The binder covered a mostly helical surface of V-type ATP synthase subunit F from a Thermoprotei archaeon. Hydrophobic side chains formed one part of that surface, polar groups and lysines another, and a short loop ran on from the helices. The binder was an antibody Fv, a paired heavy and light variable domain.

The target sequence: MNIIAVGKGHAVESLKLLGFDVCKVRELSEEEAMKVCEKALEAKAIVIEEEVYKAFKHKINPVTSGMKNPPVLIVVPSIEIRETSRLKELYSLLSQAVGVKLRWVK

The starting antibody: VH: DVQLQESGPGLVKPSQSLSLTCSVTGYSITNGDNWNWIRQFPGNKLEWMGYIDDDGDTYYNPSLKNRVSITRDTSKNQFFLKLNSVTAEDTARYYCTRVKNGKSYWGQGTLVTVSA VL: DIVMTQSQKFMSTSVGDRVSITCKASQNIIFFVAWYQQKPGQSPKLLIYSATYRFTGVPDRFTGSGSGTDFTLTINNMKSEDLADYFCQQTFVYPFTFGAGTKLELK

Antibody residues carry H: for heavy or L: for light, target residues have no prefix, and numbering runs sequentially along each chain. Every structure and change in binding here was computed, not measured.

At the start, heavy-chain aspartates formed salt bridges with K57, K101 and R103, while H:N34 and H:Y51 hydrogen-bonded to N61. Light-chain phenylalanines covered M34, L41, P62 and V63. Each trial began from the parent sequence, the best design so far, and mutations were kept only if predicted binding improved.

Swapping in L:F32R + L:F96Q gave a weaker predicted binder. L:F32 had nestled against L41, V63, G66 and M67, and L:F96 against P62. The mutant could not be placed reliably on the target. Charged and polar side chains probably suited this greasy patch poorly, though the blame could not be divided.

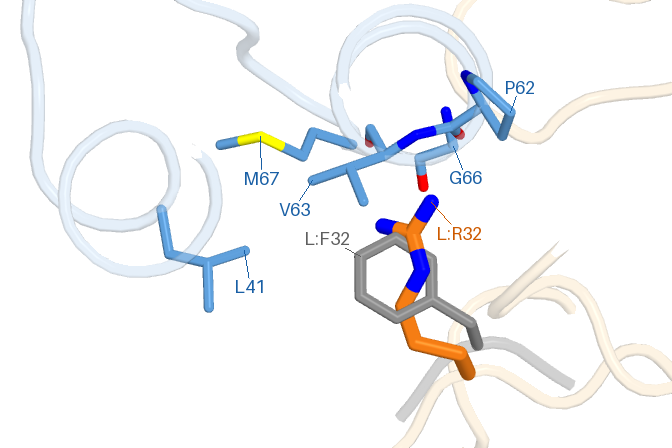
L:F32R overlaid on the parent pose, with the old side chain gray, the new one orange, and target L41, P62, V63, G66 and M67 blue. The close-ups each come from a single predicted structure, whose polar contacts are dashed; only those that persist from model to model count as bonds in the text.

Honestly, the L:F96Y mutant looked like a big step backward in the prediction. Tyrosine kept the ring that had rested on P62 and added only a hydroxyl. That group may have lacked room in these surroundings, but there was no trustworthy structure to check.

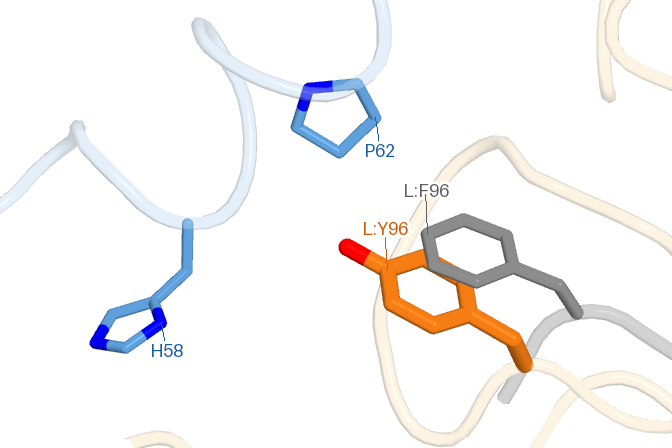
L:F96Y beside target H58 and P62.

The short version for L:Y49L: much worse predicted binding. This framework tyrosine had only grazed K68, and the leucine's position was uncertain, so the contacts did not explain a loss that large.

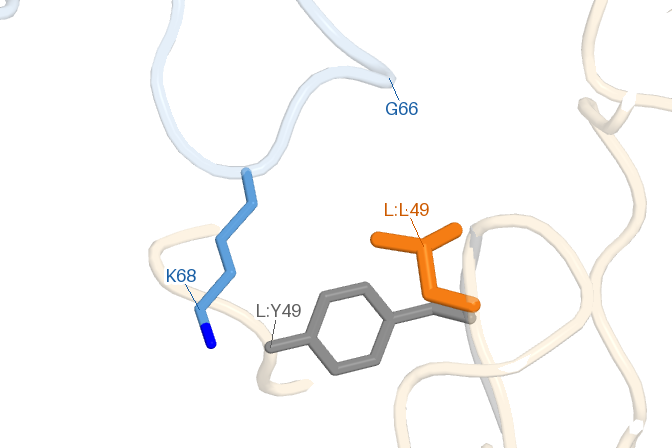
L:Y49L overlaid on the parent pose, near target G66 and K68.

With H:D53E swapped in, the antibody ended up a weaker binder in the model. The aspartate, in the second heavy-chain binding loop, had formed a salt bridge with K57. No dependable pose emerged, but glutamate carries the same charge one carbon farther out, which suggested that reach mattered here.

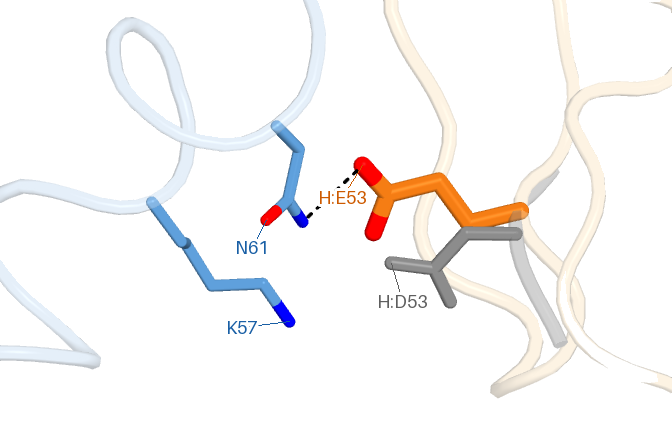
H:D53E with target K57 and N61.

The H:D54Y + H:D55W mutant looked like a step backward for predicted binding. Both aspartates had paired with K101, and H:D55 also with K57 and R103. Where the new rings sat was unclear, but trading acids for bulky neutral groups presumably gave up attraction to this positive patch.

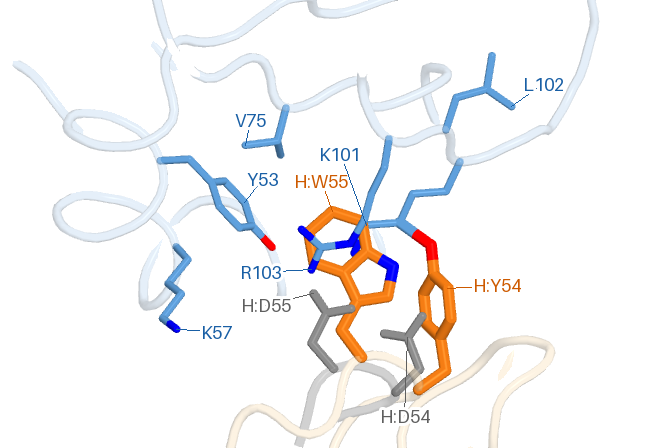
H:D54Y + H:D55W among target Y53, K57, K101 and R103.

For H:N101V + L:Y53R, the short version was much worse expected binding. H:N101, in the third heavy-chain loop, had made a backbone hydrogen bond with S65 and leaned on K68 and P70. L:Y53 had also lain against K68. An arginine might have repelled that lysine, but the modelled complex was too uncertain to pin the loss on either mutation.

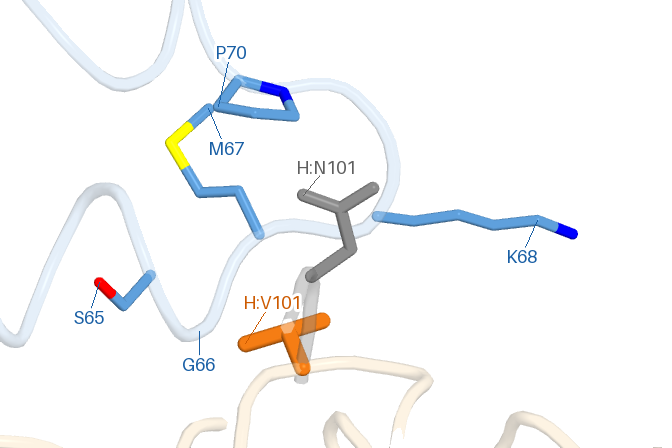
H:N101V overlaid on the parent pose, with target S65, K68 and P70.

Swapping in H:Y51L + H:G102L left a weaker predicted binder, with no clear placement on the target. Leucine had no hydroxyl to replace the hydrogen bond from H:Y51 to N61. H:G102 had bonded to S65 backbone to backbone, a close approach that an added side chain may have obstructed.

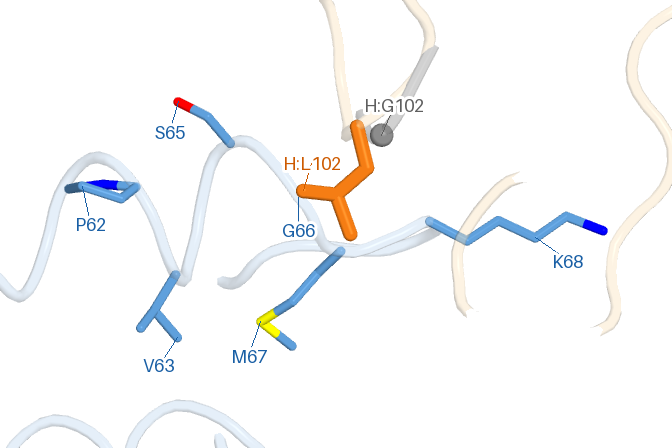
H:G102L overlaid on the parent pose, near target P62, S65 and G66.

Honestly, H:N34S + H:D54Y looked like a large computed setback. H:N34, in the first heavy-chain loop, had hydrogen-bonded to N61 and S65, and H:D54 had paired with K101. The new contacts could not be trusted. Serine may have been too short to span the same partners, and tyrosine lacked the charge for a salt bridge.

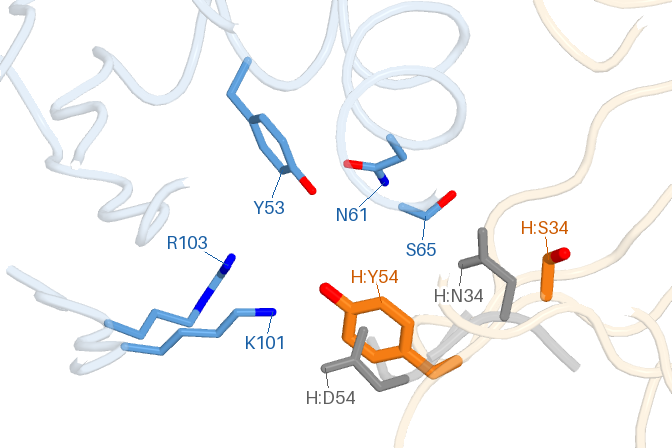
H:N34S + H:D54Y with target N61, S65, K101 and R103.

The short version for H:G102Y + L:F92Y: binding was predicted to fall sharply. The glycine had held the backbone of S65, while L:F92 had covered M34 and V63. Crowding at the first site and a poorly accommodated hydroxyl at the second were both plausible, with no reliable structure to decide between them.

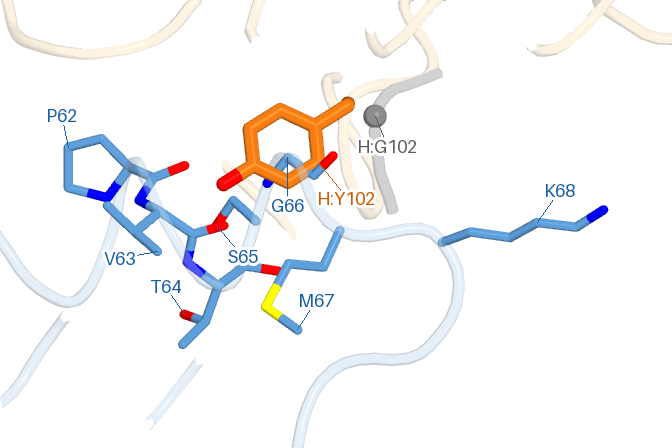
H:G102Y overlaid on the parent pose, along target P62 through K68.

With H:D57N swapped in, the design ended up a far weaker predicted binder. Asparagine is nearly the same shape as aspartate but neutral, so it could not keep the salt bridge to K57. Although the mutant's pose was unresolved, this pointed to the charge itself as important.

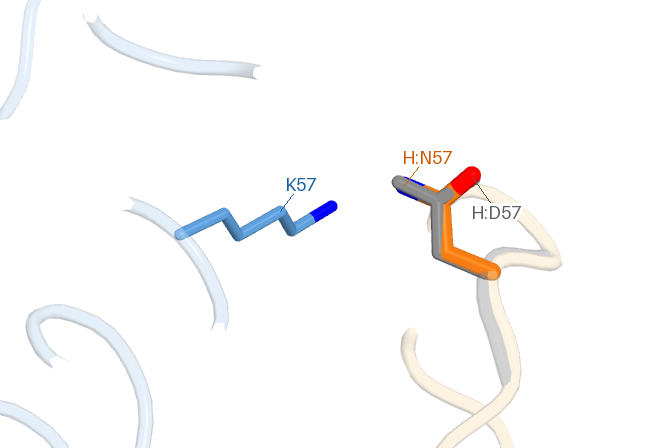
H:D57N overlaid on the parent pose, beside target K57.

Frankly, the H:N101L mutant looked like a long step backward in the model. The asparagine had touched K68 and P70 while its backbone bonded to S65. Leucine could in principle make that backbone bond too, so the polar side chain may have helped shape the loop, though no convincing pose was available to show it.

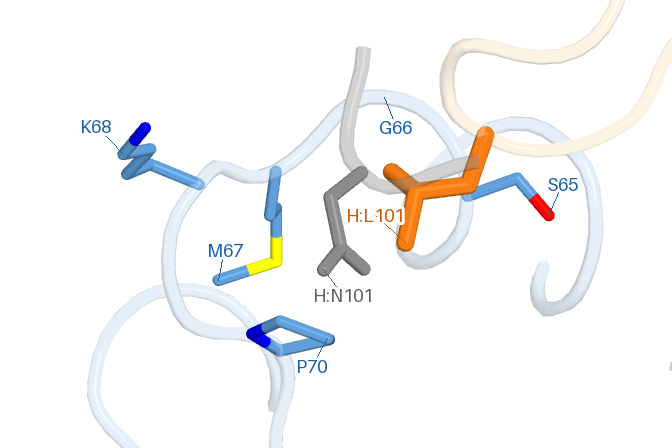
H:N101L near target S65, K68 and P70.

In short, H:D57R + H:G102S meant much worse predicted binding. The acid that had paired with K57 became a positive residue, and the glycine bonded to S65 gained a small side chain. The new geometry was uncertain, but repulsion from the lysine would fit the earlier loss with H:D57N.

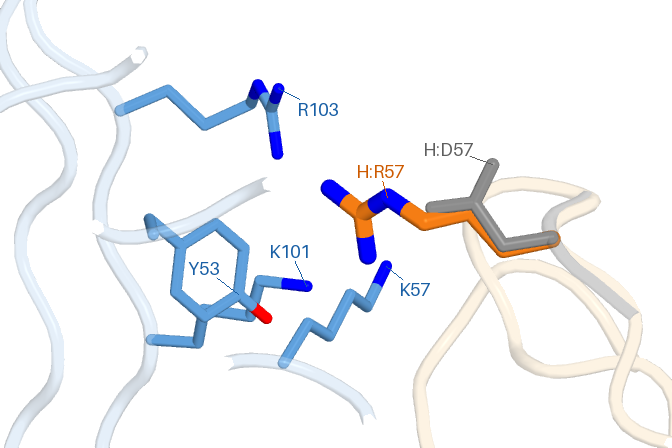
H:D57R overlaid on the parent pose, with target Y53, K57, K101 and R103.

Swapping in L:Y94L + L:F96Y produced a far stronger predicted binder, which became the parent sequence. In the third light-chain loop, L:Y94 had rested on H58, whereas the leucine settled against P62. L:Y96 kept the old ring's contact with P62 and added hydrogen bonds to that residue's backbone and to S65. Nearby, L:V93 lost its contact with K59.

L:F96Y alone had been strongly disfavored, so its effect depended on its neighbor. Perhaps the smaller leucine let the loop sit where the new hydroxyl could find partners. L:Y94L was never tried alone, so the credit went to the pair.

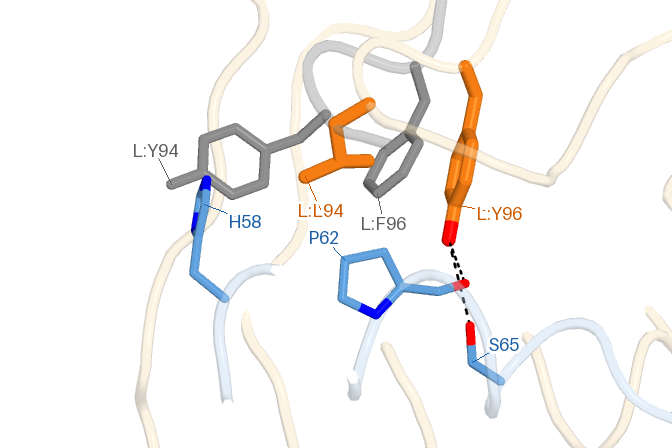
L:Y94L + L:F96Y with target H58, P62 and S65.

Honestly, the H:N34H mutant looked like a predicted step backward from that new parent sequence. Asparagine had hydrogen-bonded to N61 and S65, while histidine merely pressed against N61. The hydrogen bonds from H:Y51 to N61 and from L:Y96 to P62 and S65 also disappeared, suggesting that the larger ring disturbed a network shared by both chains.

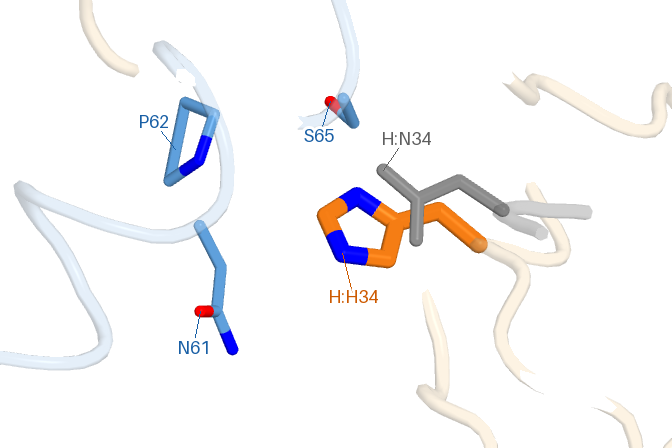
H:N34H beside target N61, P62 and S65.

The short version for L:I30F: better predicted binding, and the mutation joined the parent sequence. The isoleucine, in the first light-chain loop, had by now only brushed L41. Phenylalanine lay against both E38 and L41, and L:V93 picked up a contact with M34. The larger side chain seemed to fill space that isoleucine could not reach.

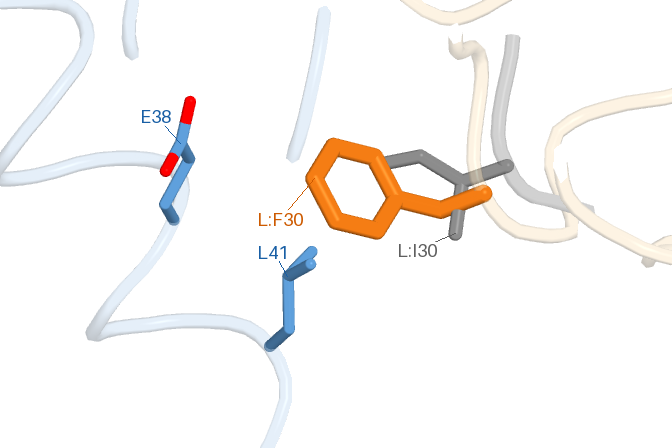
L:I30F with target E38 and L41.

Swapping H:D53E into this updated parent sequence gave a much weaker predicted binder. Glutamate gave up the salt bridge with K57 and hydrogen-bonded to N61 instead. H:N34 and H:Y51 both lost their hydrogen bonds to N61, and H:Y51 its packing there too. The longer acid apparently competed with its own neighbors, and the aspartate stayed.

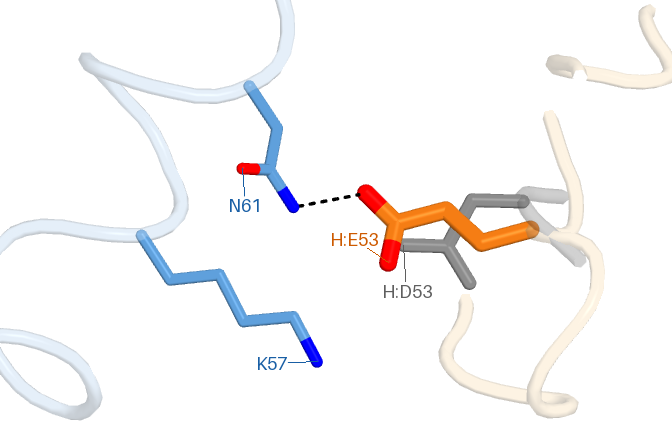
H:D53E alongside target K57 and N61.

The best design overall carried L:I30F + L:Y94L + L:F96Y, with the heavy chain unchanged. It was predicted to bind far better than the start, although its modelled interface was only moderately confident.

The final antibody: VH: DVQLQESGPGLVKPSQSLSLTCSVTGYSITNGDNWNWIRQFPGNKLEWMGYIDDDGDTYYNPSLKNRVSITRDTSKNQFFLKLNSVTAEDTARYYCTRVKNGKSYWGQGTLVTVSA VL: DIVMTQSQKFMSTSVGDRVSITCKASQNIFFFVAWYQQKPGQSPKLLIYSATYRFTGVPDRFTGSGSGTDFTLTINNMKSEDLADYFCQQTFVLPYTFGAGTKLELK

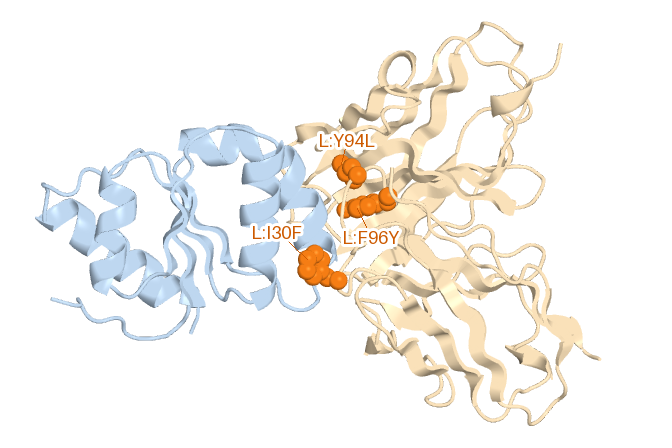
The whole final complex, with the target pale blue, the binder pale orange and the side chains that differ from the start as orange spheres.

On the polar side of this target, the predictions favored short acids around K57, supplied by H:D53, H:D55 and H:D57. The early salt bridges to K101 and R103 were absent from the final model. Around N61 and S65, they favored hydrogen bonds from H:N34 and H:Y51, with H:N101 and H:G102 holding the backbone of S65.

On the hydrophobic side, they favored phenylalanines at L:30, L:32 and L:92 over M34, L41, V63 and M67. P62 was best served by leucine at L:94 together with tyrosine at L:96, while the tyrosines at L:49 and L:53 lay against K68.

The predictions argued against lengthening H:D53, neutralizing H:D57, putting histidine at H:34 or leucine at H:101 or L:49, and introducing L:F96Y while L:94 was still tyrosine. Every replacement of H:G102 also fared poorly, though always alongside another mutation. Overall, they favored keeping the heavy chain's polar network intact and refining the light chain's fit around it.